The starting design is a 122-residue nanobody set against an S24 family peptidase from Fructilactobacillus sanfranciscensis.

Target: MNKQKQLIDKLVVKNGNYFVLSCIDNSMEPTIANGSQVVVHEQPDAENGQIAVVLFEDENTATLKRIKKTKTGVILTSDNSEYEPIILNKDKRGHILGIVKMEMKRF

Starting nanobody: QVQLVESGGGLVQPGGSLRLSCAASGFTISDHFMGWYRQAPGKQRELVARFGPGGGTNYADSVKGRFTISGDNAKNTVYLQMNSLKPEDTAVYYCNALNLGQLQGPGVKRYWGQGTQVTVSS

Modelled complex:
Amino acid sequence: MNKQKQLIDKLVVKNGNYFVLSCIDNSMEPTIANGSQVVVHEQPDAENGQIAVVLFEDENTATLKRIKKTKTGVILTSDNSEYEPIILNKDKRGHILGIVKMEMKRF
Amino acid sequence: QVQLVESGGGLVQPGGSLRLSCAASGFTISDHFMGWYRQAPGKQRELVARFGPGGGTNYADSVKGRFTISGDNAKNTVYLQMNSLKPEDTAVYYCNALNLGQLQGPGVKRYWGQGTQVTVSS
């Protein structure tokens, strides 16, 4: 247990621009399980279809969402169909902190 | 006990330079997203630059190529080097620390400094 976590921490530090988060969030199920850890590449933007860590500036909350870029803006979707899409605009401001590269589950 | 102290603001002519400092205490900057936000009168506070725990950086489009964020872990201090300053850069600049902790729920913690005034005018 501790050896696997330490190896992942060392990999993230050595490669730069990565960090690990605990995910207490079921909005991306079944793709990302509630309670998983995710490895995130730090970057300010994401491509269509990538899963991003999104900070909602006015609410001081952050979550994982799938990115959909359209002509008129960015739509955040959840892989869990019980969640409605979120449209980013001047009244719902969000910043991308990075994109998910890996999920680690504990069994 | 968490404290962020900004310094380095002031009055500068267009084209000039300033270096802002943000000394942090009560936590280690290497574990946080550290950032600079600014707020001009009558406008929303906006992100200027952010430096993440993995070393990644993010800049507002309006400052790319002119501003540089950096950190000194030994001094627990974050800097904003501001070059080629313009009148539209006039604002109060705030240091910010962000710890994500856990996604969604009470794990996101955010701390602000008191701000330092930057004025760019002839």
């Amino acid at each position: 247990m501790n050896k696997q976590k330490q190896l992942i921490d060392k990999l993230v530090v050595k490669n730069g621009n990565y960090f690990v988060l605990s995910c207490i969030d079921n909005s991306m199920e079944p793709t990302i399980a509630n309670g998983s850890q995710v490895v995130v590449h730090e970057q300010p933007d994401a491509e269509n279809g990538q899963i991003a860590v999104v900070l909602f500036e006015d609410e001081n909350t952050a979550t994982l969402k799938r990115i959909k870029k359209t002509k008129t803006g960015v739509i955040l979707t959840s892989d869990n169909s019980e969640y409605e899409p979120i449209i980013l605009n001047k009244d719902k401001r969000g910043h991308i902190l990075g994109i998910v590269k890996m999920e680690m589950k504990r069994f | 006990q968490v404290q962020l102290v900004e310094s380095g603001g002031g009055l500068v002519q267009p084209g000039g330079s300033l270096r802002l400092s943000c000394a942090a205490s009560g936590f280690t900057i290497s574990d946080h997203f550290m950032g600079w936000y600014r707020q001009a009168p009558g406008k929303q506070r906006e992100l200027v630059a952010r430096f993440g725990p993995g070393g990644g950086t993010n800049y507002a489009d309006s400052v790319k190529g002119r501003f540089t964020i950096s950190g000194d872990n030994a001094k627990n201090t974050v800097y904003l080097q501001m070059n080629s300053l313009k009148p539209e850069d006039t604002a109060v600049y705030y240091c910010n620390a962000l710890n994500l902790g856990q996604l969604q729920g009470p794990g996101v913690k955010r701390y602000w400094g008191q701000g330092t005034q930057v004025t760019v005018s002839s």

Numbering runs sequentially along each chain, not by an antibody scheme. All structures and binding outcomes here are computed, not measured.

The binder's Phe33, Leu98 and Leu100 cover a hydrophobic patch formed by target Phe19, Leu21, Leu55 and Leu97. The CDR2 backbone hydrogen-bonds to target Asn17 and Glu42, and the CDR3 backbone to target Ser22 and Ala62. Binder Arg50 and Arg110 form salt bridges with target Glu57. Each step alters the reference, the best design so far, which is initially this one.

The first step is Pro53→Ile/Gly54→Leu, and predicted binding holds. In CDR2, Leu54 adds side-chain contact with target Val12, Asn17, Tyr18, Phe19 and Glu42. The loop loses its hydrogen bonds to target Asn17, however, and binder Leu100 leaves target Phe19. Gains and losses may cancel, and the reference stays.

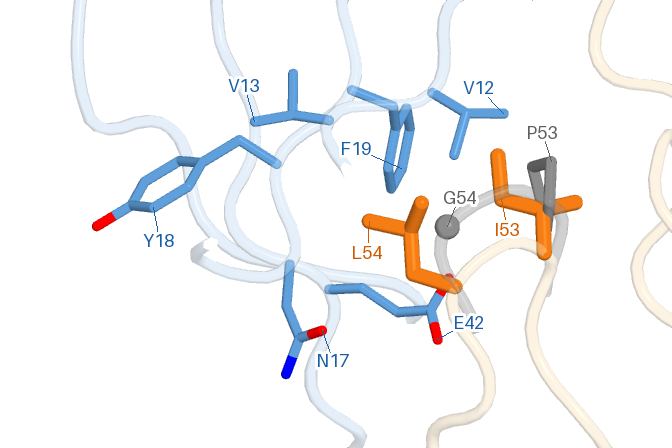
Pro53→Ile/Gly54→Leu near target Asn17, Tyr18, Phe19 and Glu42, with old side chains gray, new ones orange and target residues blue. The close-ups each come from a single predicted structure, whose polar contacts are dashed; the text counts only contacts that most of the models share.

The Gly54→Leu/Thr57→Ile/Leu98→Phe variant is predicted to gain affinity. Leu54 lies against target Asn17, Tyr18, Phe19 and Glu42, this time retaining a backbone hydrogen bond to Asn17. In CDR3, Phe98 extends leucine's contact with target Leu55 to Leu97, while Ile57 only grazes target Pro44. Fuller hydrophobic burial is a plausible cause, though no swap is isolated. This becomes the reference.

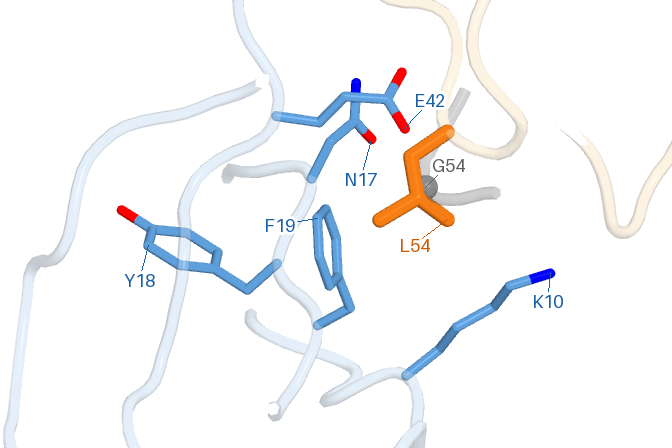
Gly54→Leu beside target Asn17, Tyr18, Phe19 and Glu42.

With Phe33→Trp/Leu103→Tyr, modelled binding appears enhanced. The larger CDR1 ring keeps target Glu42 and Leu97 and recovers Phe19, which Phe33 lost in the previous step. Leu103 had come to merely brush target Ala62, whereas Tyr103 rests on target Ser22 and Ile24. Either ring may be responsible, and both are carried forward.

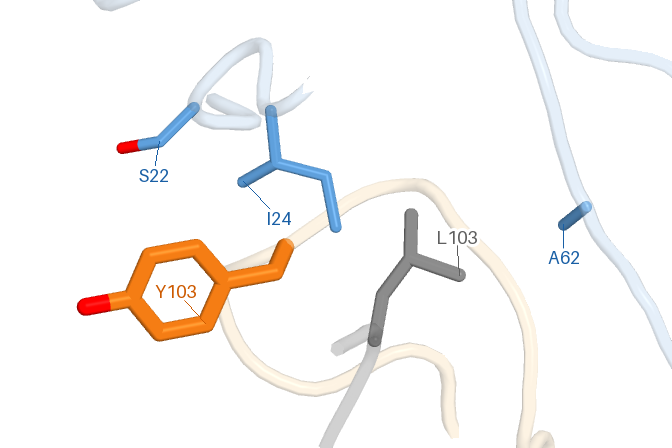
Leu103→Tyr with target Ser22, Ile24 and Ala62.

Under Pro106→Ser, the predicted interaction is disfavoured. Both side chains only skim the target around Asn60 and Thr61, so contacts explain little. Proline may help by stiffening CDR3, and it stays.

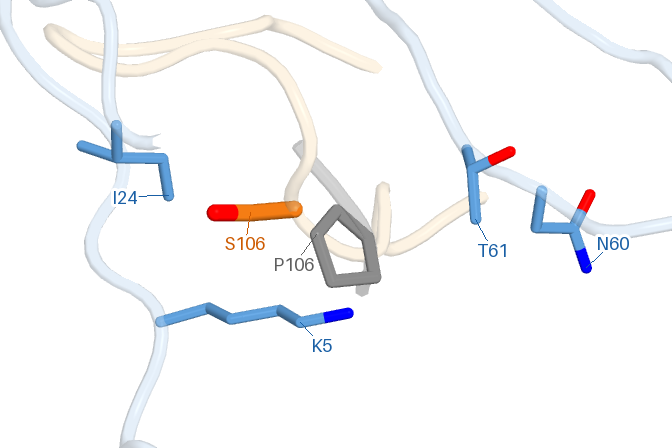
Pro106→Ser near target Ile24, Asn60 and Thr61.

Next is Gly52→Ser/Asn58→Ser/Phe98→Gln, and predicted binding worsens sharply. The variant has no reliable placement, so its contacts are unknown. The swaps add bulk near target Glu42, shorten the side chain on target Pro44 and put an amide where a ring covered target Leu55 and Leu97. The last seems a poor chemical match, but any could contribute.

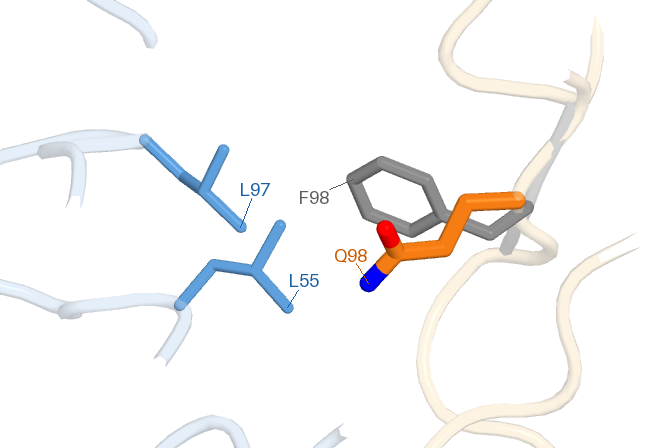
Phe98→Gln laid onto the reference pose, with target Leu55 and Leu97.

The Gly56→Asp variant is expected to lose much of its affinity. Gly56 hydrogen-bonds through its backbone to target Glu42, and with aspartate the complex cannot be modelled with confidence. Charge repulsion is one possibility, and a turn that needs glycine is another.

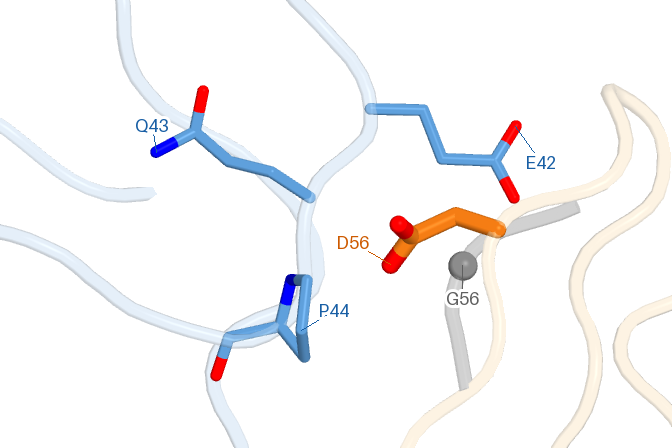
Gly56→Asp near target Glu42, Gln43 and Pro44.

With Gly56→Arg/Phe98→His, modelled binding appears greatly diminished, and the pose is again uncertain. A positive charge near target Glu42 brings no rescue, although the more polar ring at the contact with target Leu55 and Leu97 confounds the comparison.

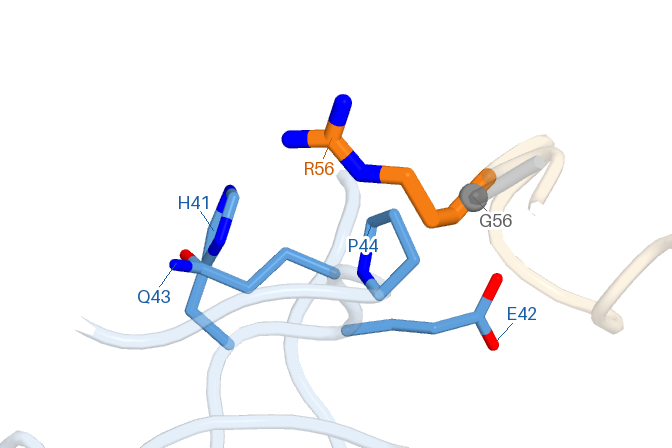
Gly56→Arg laid onto the reference pose, with target His41, Glu42, Gln43 and Pro44.

Under Leu54→Asn/Gln104→Ser/Arg110→Val, the predicted interaction is strongly disfavoured. No dependable complex emerges. The swaps remove the leucine against target Tyr18 and Phe19, the glutamine that hydrogen-bonds to target Thr63 and the arginine paired with target Glu57. Their effects cannot be separated.

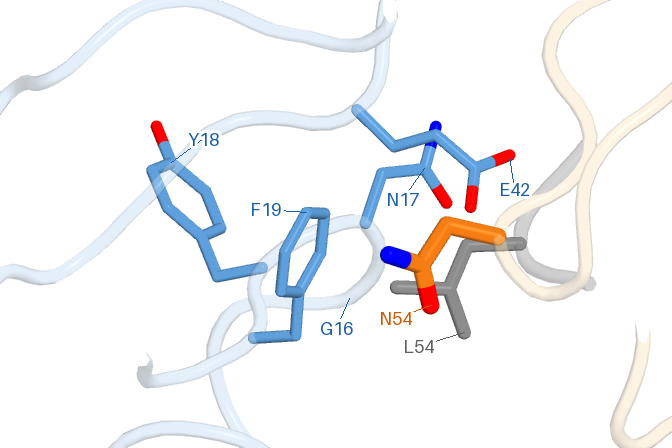
Leu54→Asn laid onto the reference pose, with target Asn17, Tyr18, Phe19 and Glu42.

For Gly56→Tyr, predicted binding worsens sharply, with no trustworthy pose. Acidic, basic and aromatic replacements have now fared alike. This suggests that the turn beside target Glu42 needs glycine's small size or backbone freedom, regardless of charge.

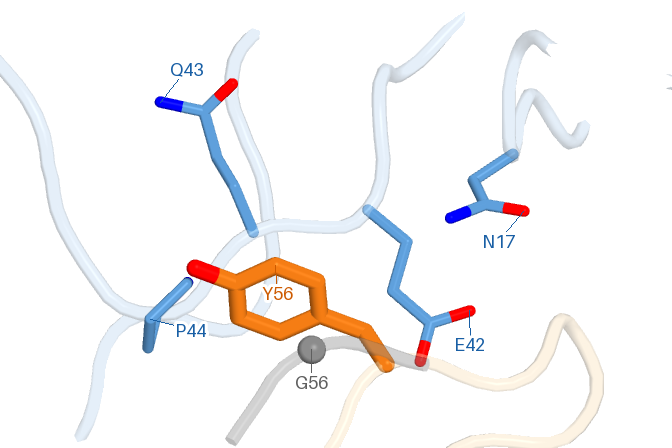
Gly56→Tyr near target Asn17, Glu42, Gln43 and Pro44.

The Val108→Ala variant is predicted to lose affinity by a wide margin. In CDR3, valine sits against target Asn60 and Thr61 and shares a backbone hydrogen bond with Asn60, which alanine hardly reaches. Binder Pro53 and Leu100 also lose contact with target Glu42 and Phe19, respectively. The branched side chain probably helps seat the whole loop.

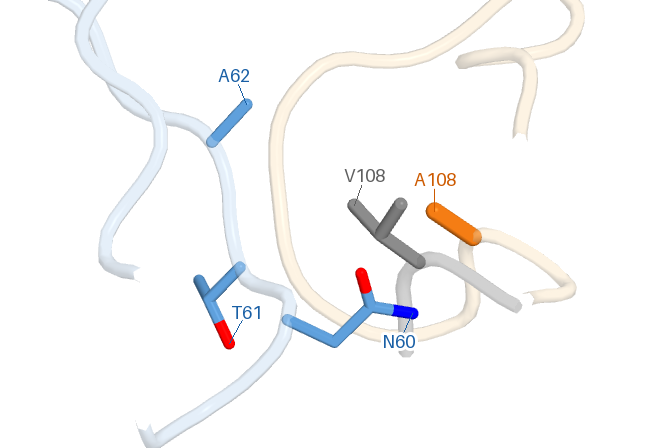
Val108→Ala beside target Asn60, Thr61 and Ala62.

With Asn58→Tyr, modelled binding appears enhanced. Asparagine meets only target Pro44, while tyrosine spans Pro44 and His95, both rings that suit an aromatic partner. Binder Val108 also gains target Leu55. The wider coverage likely explains the gain, and this is the new reference.

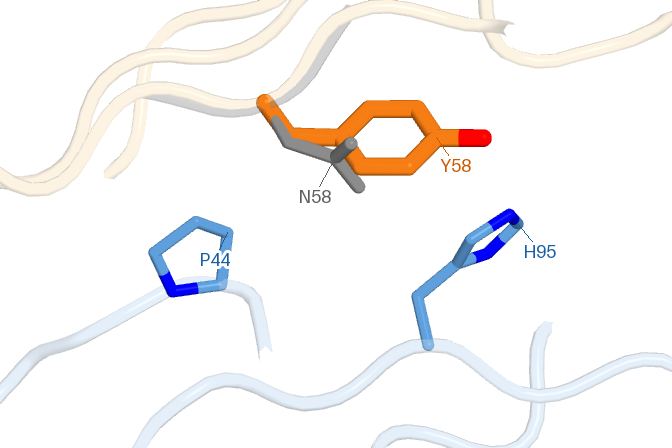
Asn58→Tyr with target Pro44 and His95.

Under Pro53→Ile/Gly105→Phe/Arg110→Met, the predicted interaction is strongly disfavoured. Phe105 contacts target Ile24, Ala62, Thr63 and Leu64 but gives up glycine's backbone bond to Ala62. Met110 touches target Glu57 without a salt bridge. Ile53 reaches target Phe19 and bonds to Glu42, but binder Gly55 and Gly56 lose their bonds to that glutamate. The added packing apparently cannot repay these polar losses.

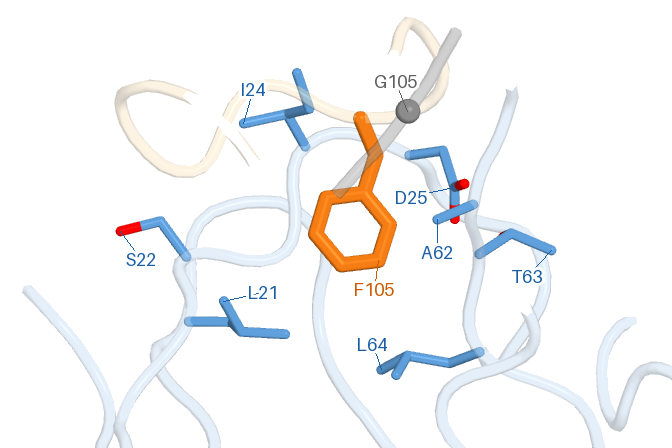
Gly105→Phe among target Ile24, Ala62, Thr63 and Leu64.

For Tyr58→Ile, predicted binding worsens. Isoleucine keeps target Pro44 but misses His95, and binder Val108 leaves target Leu55. This reverses the contacts tyrosine gained, suggesting that reach matters here more than hydrophobicity alone.

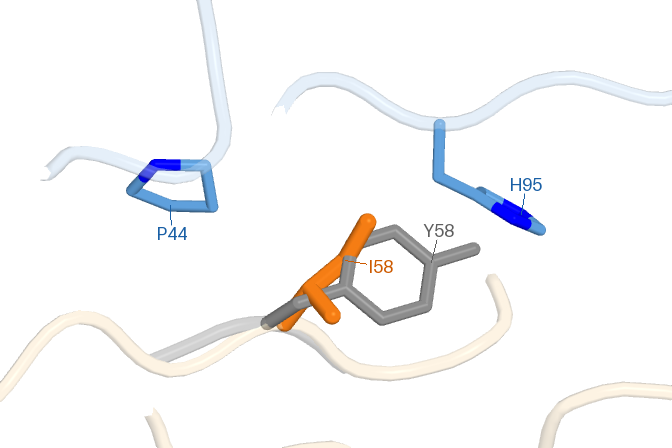
Tyr58→Ile with target Pro44 and His95.

The Pro53→Ile/Gln102→Ala/Arg110→Met variant is expected to lose affinity. Ala102 preserves the backbone bond to target Ser22, and Ile53 again meets target Phe19. Target Glu57, however, loses its salt bridges to both binder 110 and Arg50, and binder Tyr58 slips off target His95. The unpaired acid is a likely cost.

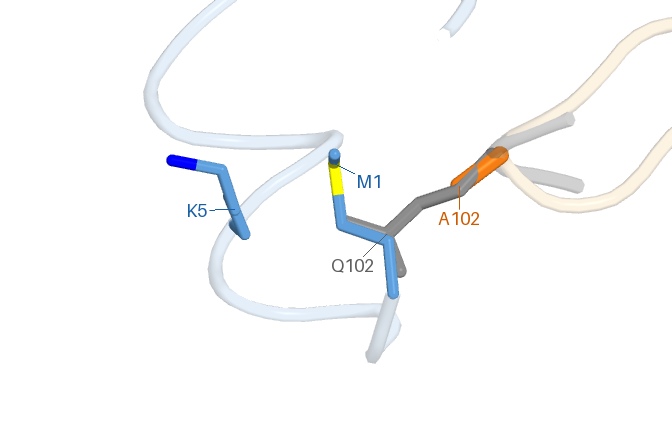
Gln102→Ala near target Met1 and Lys5.

With Pro53→Ile/Gly105→Phe, modelled binding appears diminished. Phe105 again trades the backbone bond to target Ala62 for packing, and binder Gly55 and Gly56 again let go of target Glu42. The drop is smaller than when Arg110→Met accompanied this pair, which supports a role for the arginine's salt bridge.

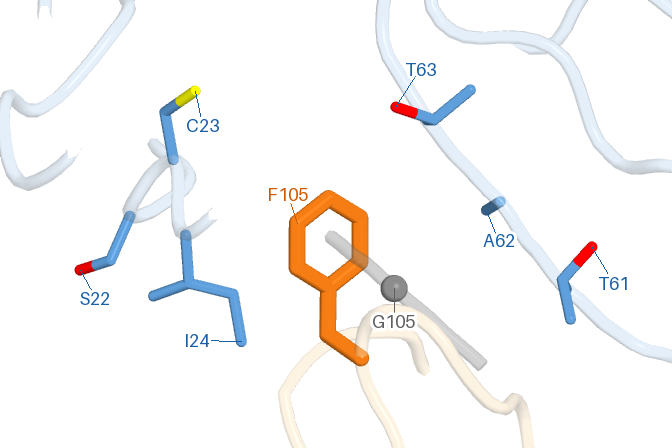
Gly105→Phe near target Ser22, Ile24, Ala62 and Thr63.

Under His32→Tyr, the predicted interaction is essentially unaffected. Neither CDR1 side chain makes lasting contact with the target, and the reference keeps histidine.

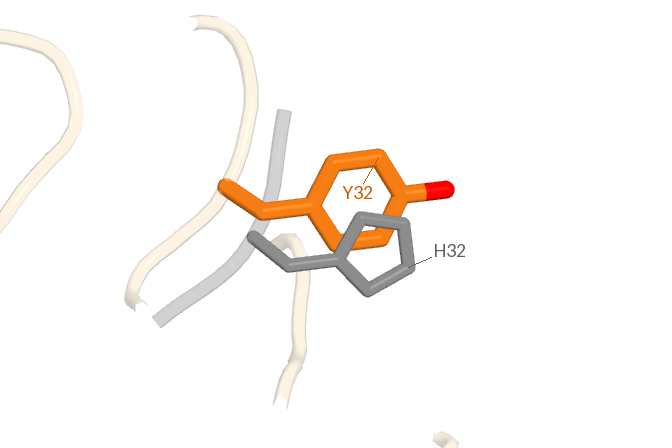
His32→Tyr, with no target residue close enough to draw.

For Leu54→Met/Arg110→Asn, predicted binding worsens. Methionine retains target Asn17 and Glu42 but not the aromatic Tyr18 and Phe19. Asn110 hydrogen-bonds to target Asn60 but gives up Glu57, and binder Arg50 loses its salt bridge too. Either swap could account for the decline.

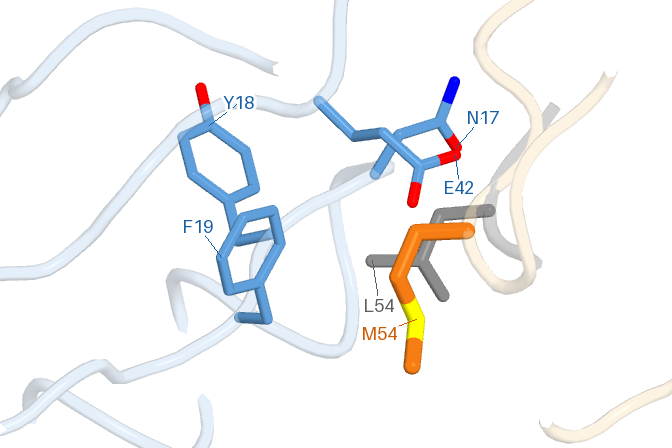
Leu54→Met beside target Asn17, Tyr18, Phe19 and Glu42.

The Leu54→Val/Gly105→Phe/Pro106→Leu variant is predicted to lose affinity. The shorter valine also misses target Tyr18 and Phe19. Phe105 keeps the bond to target Ala62 this time, and Leu106 meets target Ile24, but binder Gln104 and Gly107 lose hydrogen bonds to target Thr63 and Asn60, respectively. Both loops may contribute.

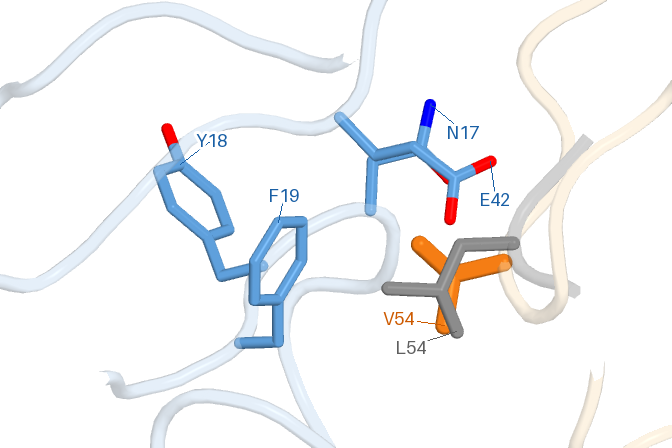
Leu54→Val beside target Asn17, Tyr18, Phe19 and Glu42.

With Gln104→Asp, modelled binding appears unaffected. Glutamine hydrogen-bonds to target Ser22, Asp25 and Thr63, whereas aspartate makes no steady contact, and binder Gln102 and Tyr103 also come away. A new bond from binder Arg110 to target Asn60 hardly explains the tolerance, so this part of CDR3 may contribute little. The reference stays.

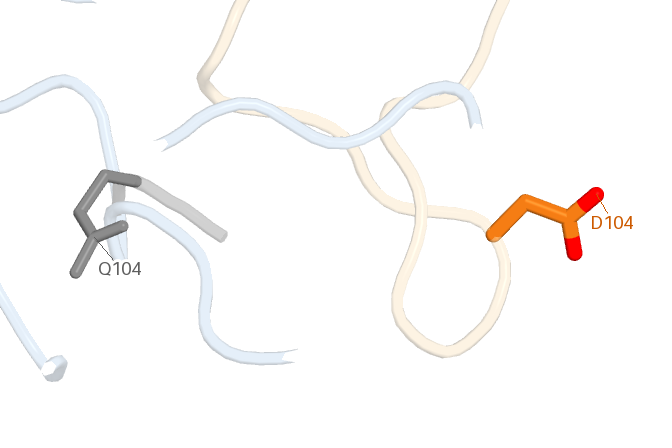
Gln104→Asp with the old binder laid onto the new pose and no target residue close enough to draw.

The best design carries Phe33→Trp/Gly54→Leu/Thr57→Ile/Asn58→Tyr/Leu98→Phe/Leu103→Tyr. It is predicted to bind far better than the start, with a confidently modelled interface.

Final nanobody: QVQLVESGGGLVQPGGSLRLSCAASGFTISDHWMGWYRQAPGKQRELVARFGPLGGIYYADSVKGRFTISGDNAKNTVYLQMNSLKPEDTAVYYCNAFNLGQYQGPGVKRYWGQGTQVTVSS

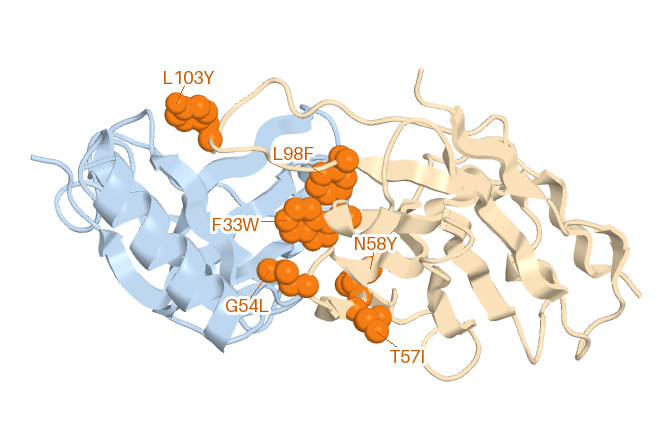
The final complex, with the target pale blue, the binder pale orange and side chains that differ from the start as orange spheres.

The predictions favour large hydrophobic side chains over the target's Phe19, Leu21, Leu55 and Leu97, supplied by binder Trp33, Phe98 and Leu100, with Leu54 reaching target Tyr18 and Phe19. The swapped residues among these arrived in combinations, so their individual worth is uncertain. Single swaps give firmer support to an aromatic at binder 58 spanning target Pro44 and His95, to valine at 108 against target Asn60 and Thr61, to glycine at 56 and to proline at 106.

They also favour keeping binder Arg50 and Arg110 on target Glu57, and preserving the backbone bonds from CDR2 to target Glu42 and from CDR3 to target Asn60 and Ala62. Binder positions 32 and 104 each tolerate the swap tried alone there. The changes to avoid are side chains at 56, trimming at 58 or 108 and, less certainly, polar residues at 98 or bulk at 53 and 105 that costs hydrogen bonds.